The starting design was a 94-residue minibinder that laid its first and third helices against a Sel1 repeat protein from Dialister, with a loop and the second helix adding contacts alongside. All the structures were predicted, and every change in binding reflects a computer model's assessment of those interfaces, not a measurement.

The target sequence was: MGIRFYQGACRNDAKALAFFREADRLGHMKAGRWIGLLYANGKGVPRDFKKAASWYKKSADKGDITATWLLGELYEKGEGLSQSYEKTFSLYQRAAERTDIIGAPAMTRLGRLYEKGLGCPKDTAKAEELYQKAAEAGYEEAKADLARLHG

The binder began as: RRRRRRREEEEEDRFERFARPFIKLMTKLREKANFNFPWFDFDGDDYPEDELKSRARSNFADVIKYLEKNGLMPFSPEEEEDFLELFILYLMLL

In silico complex, binder last:
């Protein structure tokens, strides 16, 4: 299963935002991840990567694996944040401690950093190991990266 | 255009008013020691969105029936679609 994006579980994105804000006030860990995705995609609110990063961080600090590597992506691309491969690497590494399908997007992204030596010394063997683990968890992007590396 | 904007604001205010008590109700139901609902064994991250919606709809009638039987129903029958939307969003938090 690839990255799970908000795809309109509720037909009104403003309603979804209001719901997740109340969930956040009540301490639900995943709320910030969903609010961040709404801001990152301009759903129910104007797109705002700075707010997306803030909300992702709130959920990531509570242990949300998906929010953690989503925040890493913002650092990787410099969206709403100053670009930083060091912070990207740290966040992907933290999320990749989870080795099932939930952590597979992070393992794959961490592998790409190792393959190119971004934020870390280049290490193609480590990249292959991470792609293999993510592919074994069922993550299709990792299967493609593994095939490319072997081809 | 003014009337359309007022209607949207009124719907959003009503939805927001229901979201907090709904989340509290569902959370309380999940915490009861003598309460074992199969539909609360959900991990929303295990399912694609379409499958999550399908599972929510499949369990919706049972959730409504339970809430009515126990005097916990916070919505009128006219608000049933809003309740389904809240239920789907709640499953995404699990």
């Amino acid at each position: 299963m690839g990255i799970r994006f908000y795809q309109g579980a509720c037909r009104n994105d403003a309603k979804a935002l209001a719901f997740f804000r109340e969930a956040d006030r009540l301490g639900h860990m995943k709320a910030g991840r969903w609010i961040g995705l709404l801001y990152a995609n301009g759903k129910g609110v104007p797109r705002d990567f700075k707010k997306a990063a803030s909300w992702y961080k709130k959920s990531a600090d509570k242990g949300d694996i998906t929010a953690t590597w989503l925040l890493g992506e913002l650092y990787e691309k410099g969206e709403g944040l100053s670009q930083s491969y060091e912070k990207t690497f740290s966040l992907y590494q933290r999320a990749a401690e989870r080795t099932d399908i939930i952590g597979a997007p992070a393992m794959t992204r961490l592998g790409r950093l190792y393959e190119k030596g971004l934020g870390c010394p280049k290490d193609t063997a480590k990249a292959e190991e991470l792609y293999q683990k993510a592919a074994e968890a069922g993550y299709e992007e990792a299967k493609a990266d593994l095939a490319r590396l072997h081809g | 255009r003014r009337r359309r904007r007022r209607r949207e604001e009124e719907e959003e205010d009503r939805f927001e008013r229901f979201a907090r008590p709904f989340i509290k109700l569902m959370t309380k139901l999940r915490e009861k020691a003598n309460f074992n609902f199969p539909w609360f064994d959900f991990d929303g991250d295990d399912y694609p969105e379409d499958e999550l919606k399908s599972r929510a709809r499949s369990n919706f009638a049972d959730v409504i029936k339970y809430l009515e039987k126990n005097g916990l129903m916070p919505f009128s029958p006219e608000e049933e679609e809003d309740f389904l939307e809240l239920f789907i969003l709640y499953l995404m938090l699990l």

The binder's Ala19, Ile23, Leu86, Leu89 and Leu93 gathered around the target's Phe19, and its Met92 lay against the target's Phe20 and Trp34. In the loop, the binder's Asp43 and Asp45 formed salt bridges with the target's Lys30, and Asp45 also paired with the target's Arg33. Each variant carried several binder substitutions and was compared with the best design so far, the reference.

The first variant changed alanine 19 to aspartate, aspartate 45 to glutamate, aspartate 82 to serine and isoleucine 88 to asparagine. Predicted affinity decreased sharply. The binder shifted, position 19 left the target's Phe19 and Glu22, and positions 45 and 82 lost their salt bridges. Placing a carboxylate between an aromatic ring and another acid may have driven the move, although no substitution was tested alone.

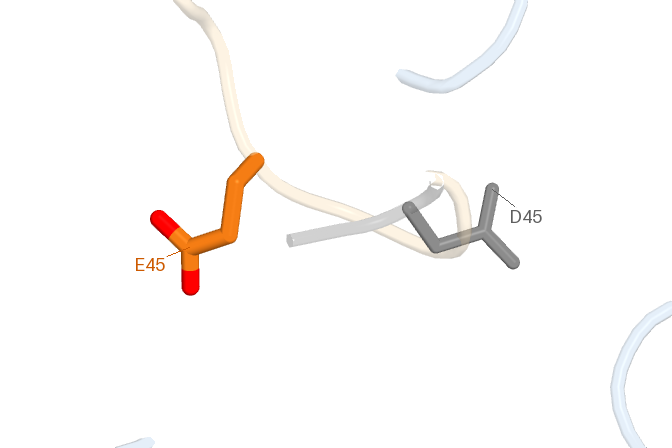
Aspartate 45 to glutamate, with the old binder laid onto the new pose, the old side chain gray and the new one orange; target residues, blue in these close-ups, are too distant to appear. Dashes in these pictures mark polar contacts in a single prediction; the discussion ignores those that don't recur across predictions.

Changing glutamate 16 to alanine, isoleucine 23 to glutamine, lysine 53 to isoleucine and aspartate 82 to threonine left predicted affinity about the same. The binder's Gln23 kept much of the isoleucine's packing and hydrogen-bonded to the backbone of the target's Phe19. Position 82 lost its salt bridge to the target's Lys15, while Ala16 removed a negative charge near the target's Glu22, so gains and losses may have cancelled.

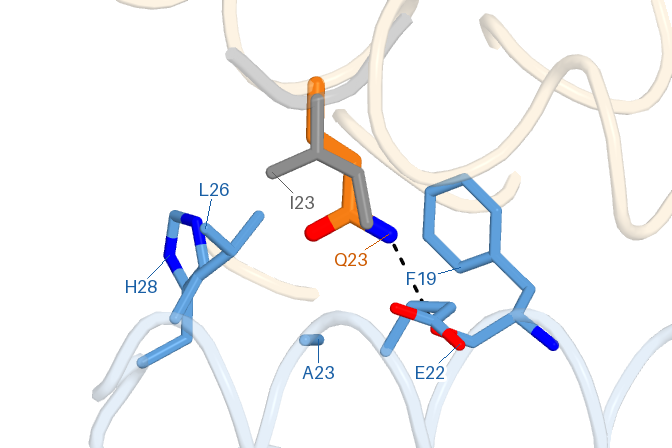
Isoleucine 23 to glutamine, with the target's Phe19, Glu22, Ala23, Leu26 and His28.

Next came glutamate 49 to aspartate, leucine 52 to isoleucine, lysine 53 to glutamate and leucine 86 to alanine. Again, predicted affinity hardly moved. Positions 49 and 53 gave up their hydrogen bonds to the target backbone from Gln7 to Ala9, suggesting that the second helix contributed little. The small Ala86 still touched the target's Phe19, and the binder's Phe15 and Phe22 now reached that ring too.

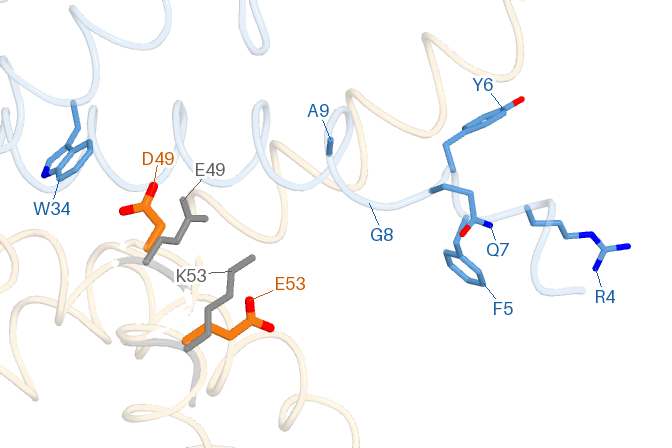
Glutamate 49 to aspartate and lysine 53 to glutamate, with the target's Arg4 through Ala9 and Trp34.

With arginine 20 to proline, glutamate 85 to lysine, leucine 86 to phenylalanine and leucine 93 to tyrosine, predicted affinity decreased steeply. The model could not place this binder reliably, so there were no new contacts to interpret. Proline could have disrupted the first helix, and the larger rings could have crowded the area around the target's Phe19, where both leucines had rested.

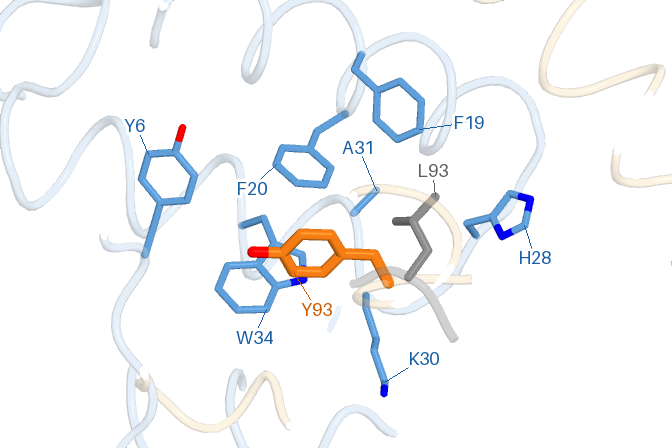
Leucine 93 to tyrosine, with the variant laid onto the earlier design's pose, among target residues including Phe19, Phe20, His28 and Ala31.

Glutamate 10 to arginine, together with threonine 27 to aspartate, increased predicted affinity, and this variant became the reference. Position 10 had no lasting contact with the target in either form. Position 27 kept its hydrogen bond to the target's His28, for which a carboxylate may be a stronger partner than a hydroxyl. A few contacts elsewhere disappeared, however, and the interface offered no clear explanation for the gain.

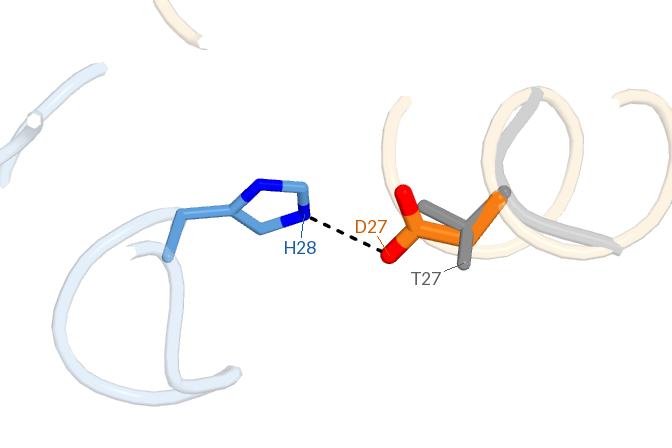
Threonine 27 to aspartate, with the target's His28.

Arginine 20 to glutamate, leucine 52 to phenylalanine and leucine 86 to methionine made no real difference to predicted affinity. The charge reversal at position 20 broke a salt bridge with the target's Glu22 and put like charges close together, but a new bridge to the target's Arg25 perhaps compensated. Met86 stayed on the target's Phe19, while Phe52 only grazed the target.

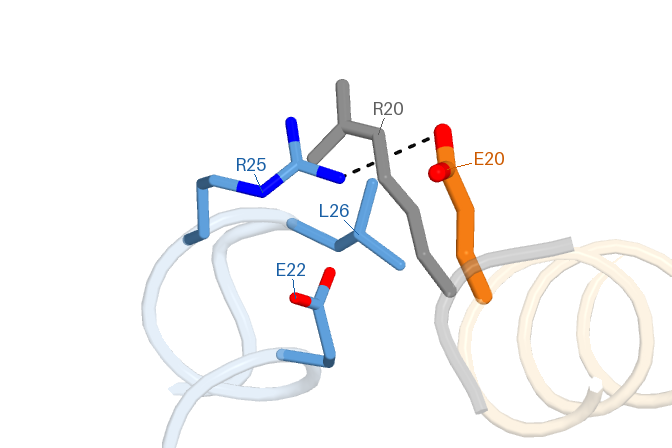
Arginine 20 to glutamate, with the target's Glu22, Arg25 and Leu26.

The next variant combined glutamate 12 to leucine, glycine 44 to serine, aspartate 46 to leucine and leucine 86 to alanine. Predicted affinity increased, and all four were carried forward. Positions 12, 44 and 46 had only brushed the target before. Now Leu12 rested on the target's Ala14 and Lys15, Ser44 hydrogen-bonded to its Lys30, and Leu46 lay against its Ile102. Swapping acids for leucines plausibly buried more nonpolar surface at the edges of the site. Ala86 remained on the target's Phe19, but it had already appeared in a neutral variant, so the other substitutions were likelier sources of the gain.

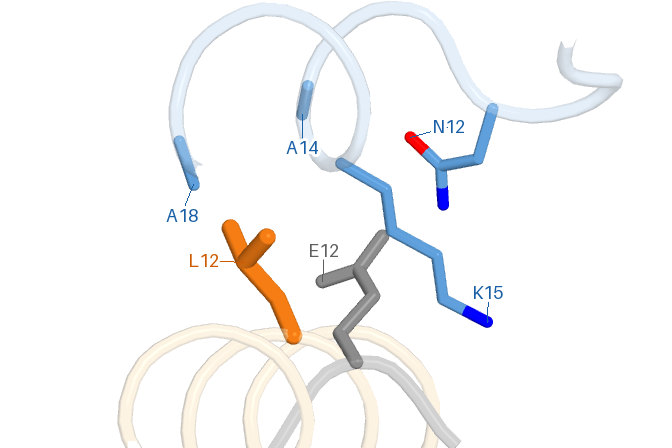
Glutamate 12 to leucine, with the target's Asn12, Ala14, Lys15 and Ala18.

For glutamate 16 to threonine, glutamate 49 to aspartate and methionine 92 to lysine, predicted affinity held steady. Thr16 still touched the target's Ala18, and Asp49 traded the target's Ala9 for its Arg4. Lys92 also let go of that alanine, but kept the packing on the target's Phe20 and Trp34 and the backbone hydrogen bond to the tryptophan. Lysine's long hydrocarbon stem could apparently stand in for methionine.

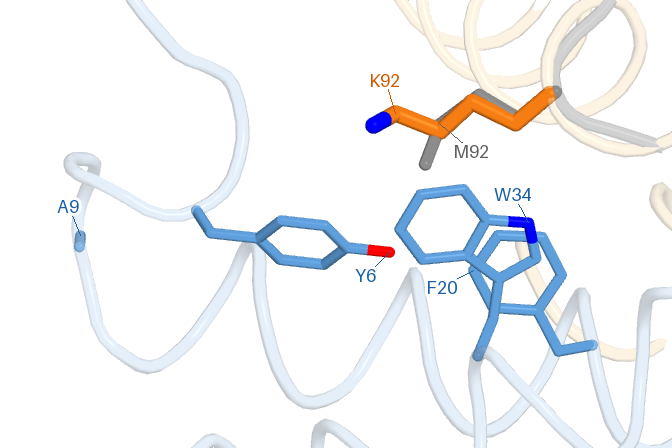
Methionine 92 to lysine, with the target's Tyr6, Ala9, Phe20 and Trp34.

Phenylalanine 15 to lysine, aspartate 82 to glutamate and leucine 93 to asparagine together decreased predicted affinity. Position 15 lost the target's Phe19, and Glu82 did not maintain the salt bridge to the target's Lys15. Asn93 gained a hydrogen bond to the backbone of the target's Ala31 but no longer reached its Ala23, and the binder's Leu12 lost its packing. New salt bridges from the binder's Glu16 did not rescue the variant, probably because too much nonpolar contact had gone.

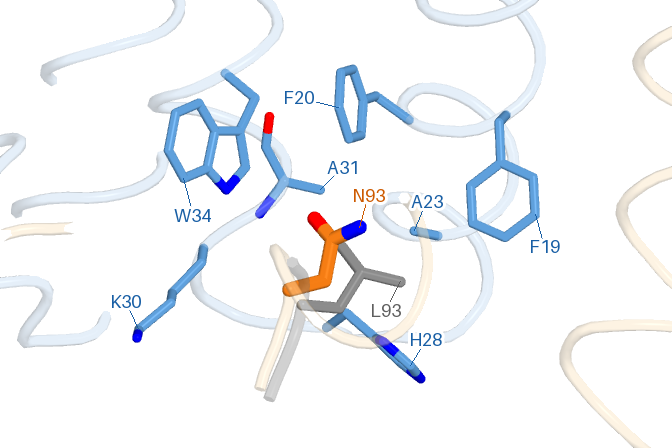
Leucine 93 to asparagine, among target residues including Phe20, Ala23, His28 and Ala31.

Then came alanine 19 to serine, alanine 61 to glutamine and methionine 92 to lysine. Predicted affinity increased, giving a new reference with all three. Ser19 sat against the target's Phe19 and Glu22 as alanine had, Gln61 made no steady contact, and Lys92 again lay on the target's Phe20 and Trp34. The binder's Asp82 even lost its salt bridge. These contacts did not explain the improvement, and since Lys92 had also featured in a neutral variant, it could not simply be given the credit.

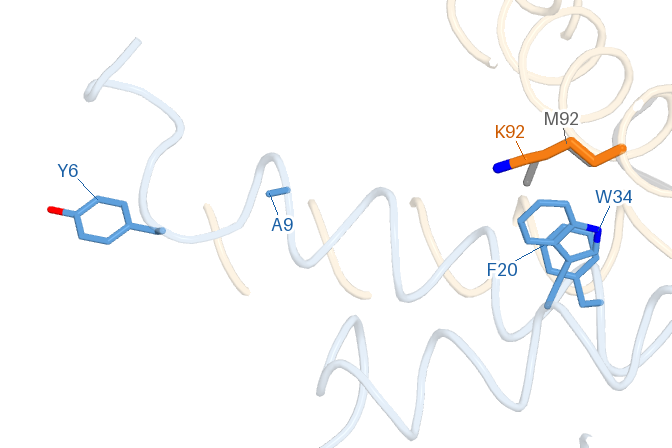
Methionine 92 to lysine, shown with Tyr6, Ala9, Phe20 and Trp34 of the target.

Changing aspartate 13 to isoleucine and glutamate 78 to glutamine left predicted affinity essentially unchanged. Neither position engaged the target before or after. A salt bridge appeared between the binder's Asp43 and the target's Arg98, without evident benefit.

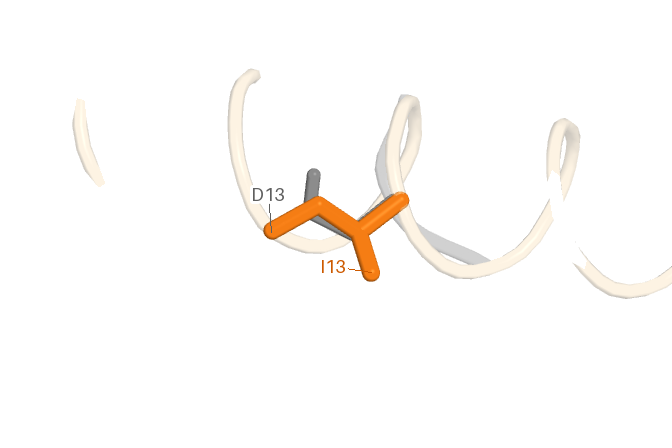
Aspartate 13 to isoleucine, with no target residue near enough to draw.

Arginine 5 to leucine, arginine 30 to lysine and arginine 57 to methionine also had little effect on predicted affinity. Of these binder residues, only Arg30 had even grazed the target, at His28, and none of the replacements made a lasting contact.

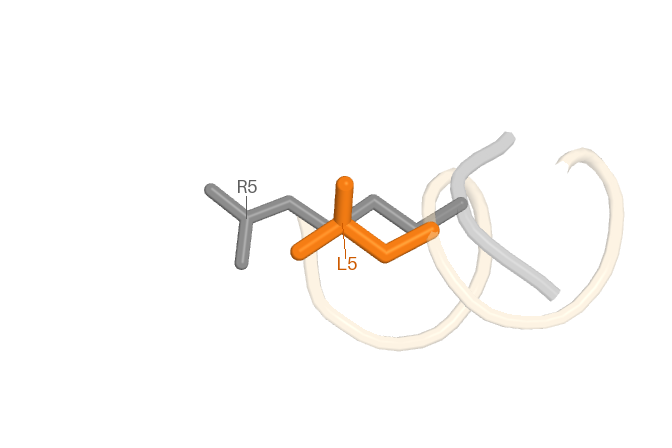
Arginine 5 to leucine, with the old binder laid onto the new pose and no target residue in range.

When serine 19 to methionine was paired with leucine 94 to tryptophan, predicted affinity decreased. Both larger side chains added contacts, Met19 with the target's Ala18 and Trp94 with its His28, but the binder's Tyr90 lost its own contact with that histidine. The tryptophan may merely have displaced a useful neighbor, or methionine may have been too bulky for a spot that had suited alanine and serine.

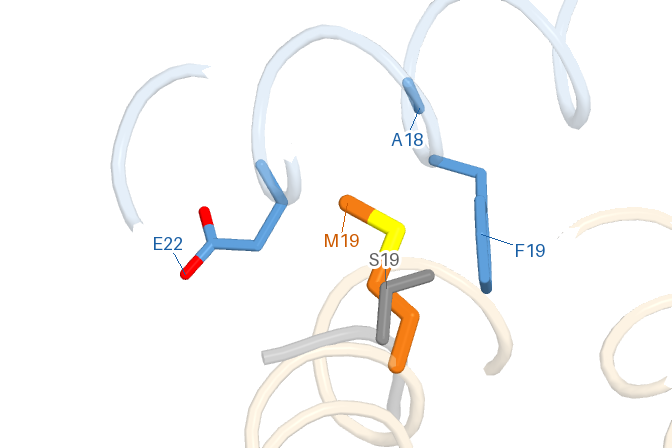
Serine 19 to methionine, with the target's Ala18, Phe19 and Glu22.

Predicted affinity stayed level with arginine 1 to serine, aspartate 50 to glutamate and lysine 69 to glutamate. The variant was more negatively charged, but none of these positions held a contact with the target, which probably explained the indifference.

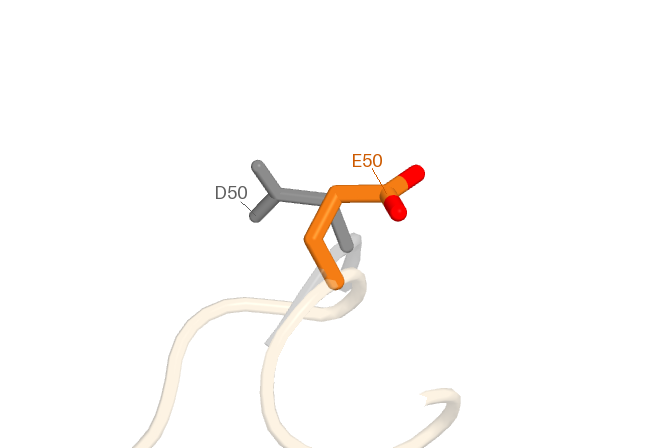
Aspartate 50 to glutamate, with no target residue close enough to show.

Glutamate 8 to glutamine, aspartate 43 to glutamate and aspartate 45 to glutamate brought a decrease in predicted affinity. Position 8 lost only a glancing contact with the target's Arg11. In the loop, Glu43 lost the salt bridge to the target's Lys30, while Glu45 kept its bridges but came close to the target's Asp64, a like charge. Each acid had grown by just one methylene group, which suggested that reach mattered here as well as charge.

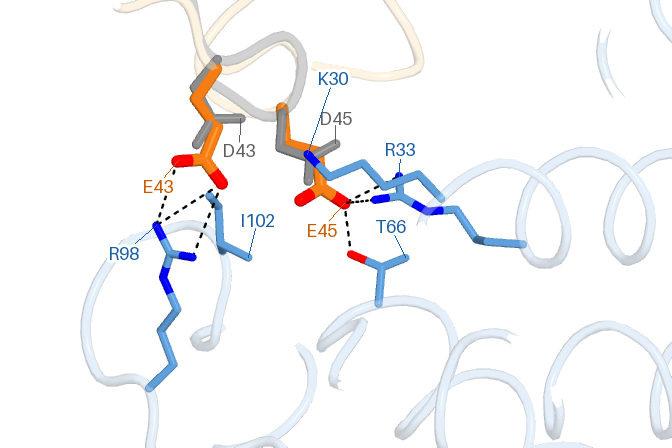
Aspartates 43 and 45 to glutamate, with the target's Lys30, Arg33, Thr66, Arg98 and Ile102.

Arginine 17 to lysine and arginine 57 to methionine produced no appreciable change in predicted affinity. Neither the old side chains nor the new ones made steady contact with the target, and the reference stood.

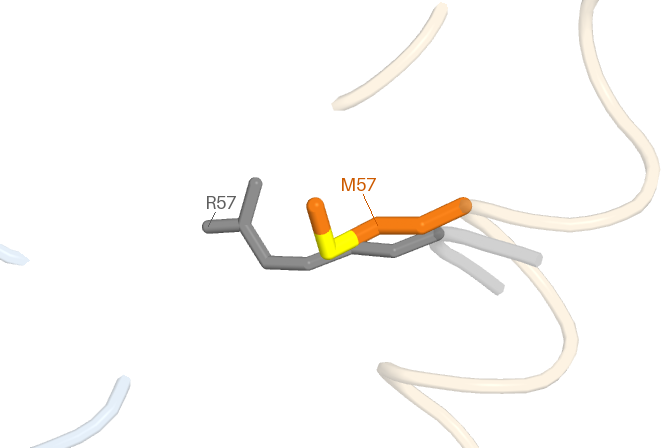
Arginine 57 to methionine, with no target residue within drawing distance.

The best design overall was therefore the variant that introduced Ser19, Gln61 and Lys92, on top of the earlier Arg10, Asp27, Leu12, Ser44, Leu46 and Ala86. Its interface was predicted with confidence, and its predicted affinity was far above that of the starting design.

Its sequence was: RRRRRRREERELDRFERFSRPFIKLMDKLREKANFNFPWFDFDSDLYPEDELKSRARSNFQDVIKYLEKNGLMPFSPEEEEDFLEAFILYLKLL

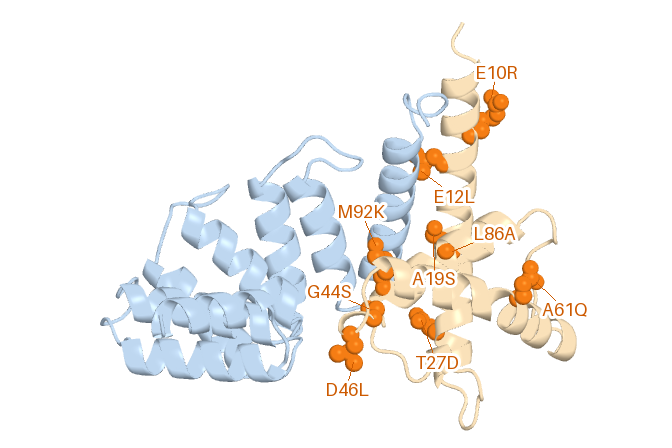
The whole final complex, with the target pale blue, the binder pale orange and side chains that differ from the start as orange spheres.

So what did this target want? Bearing in mind that the substitutions came in groups, the predictions favored a largely nonpolar cover over the target's Phe19, Phe20 and Ala23, supplied by the binder's Phe15, Phe22, Ile23, Leu89, Tyr90 and Leu93. They favored a small, uncharged residue at binder position 19, and accepted alanine at 86 and a long methionine or lysine at 92, against the target's Trp34. Around that core, they favored binder leucines at 12 and 46, an aspartate at 27 facing the target's His28, and short aspartates at 43 and 45 to meet the target's Lys30 and Arg33.

The binder's second helix and its positions away from the interface were forgiving. What the predictions argued against were combinations that put charge or bulk at position 19, proline in the first helix, larger rings at 86, 93 or 94, polar residues at 15 and 93, or longer acids in the loop.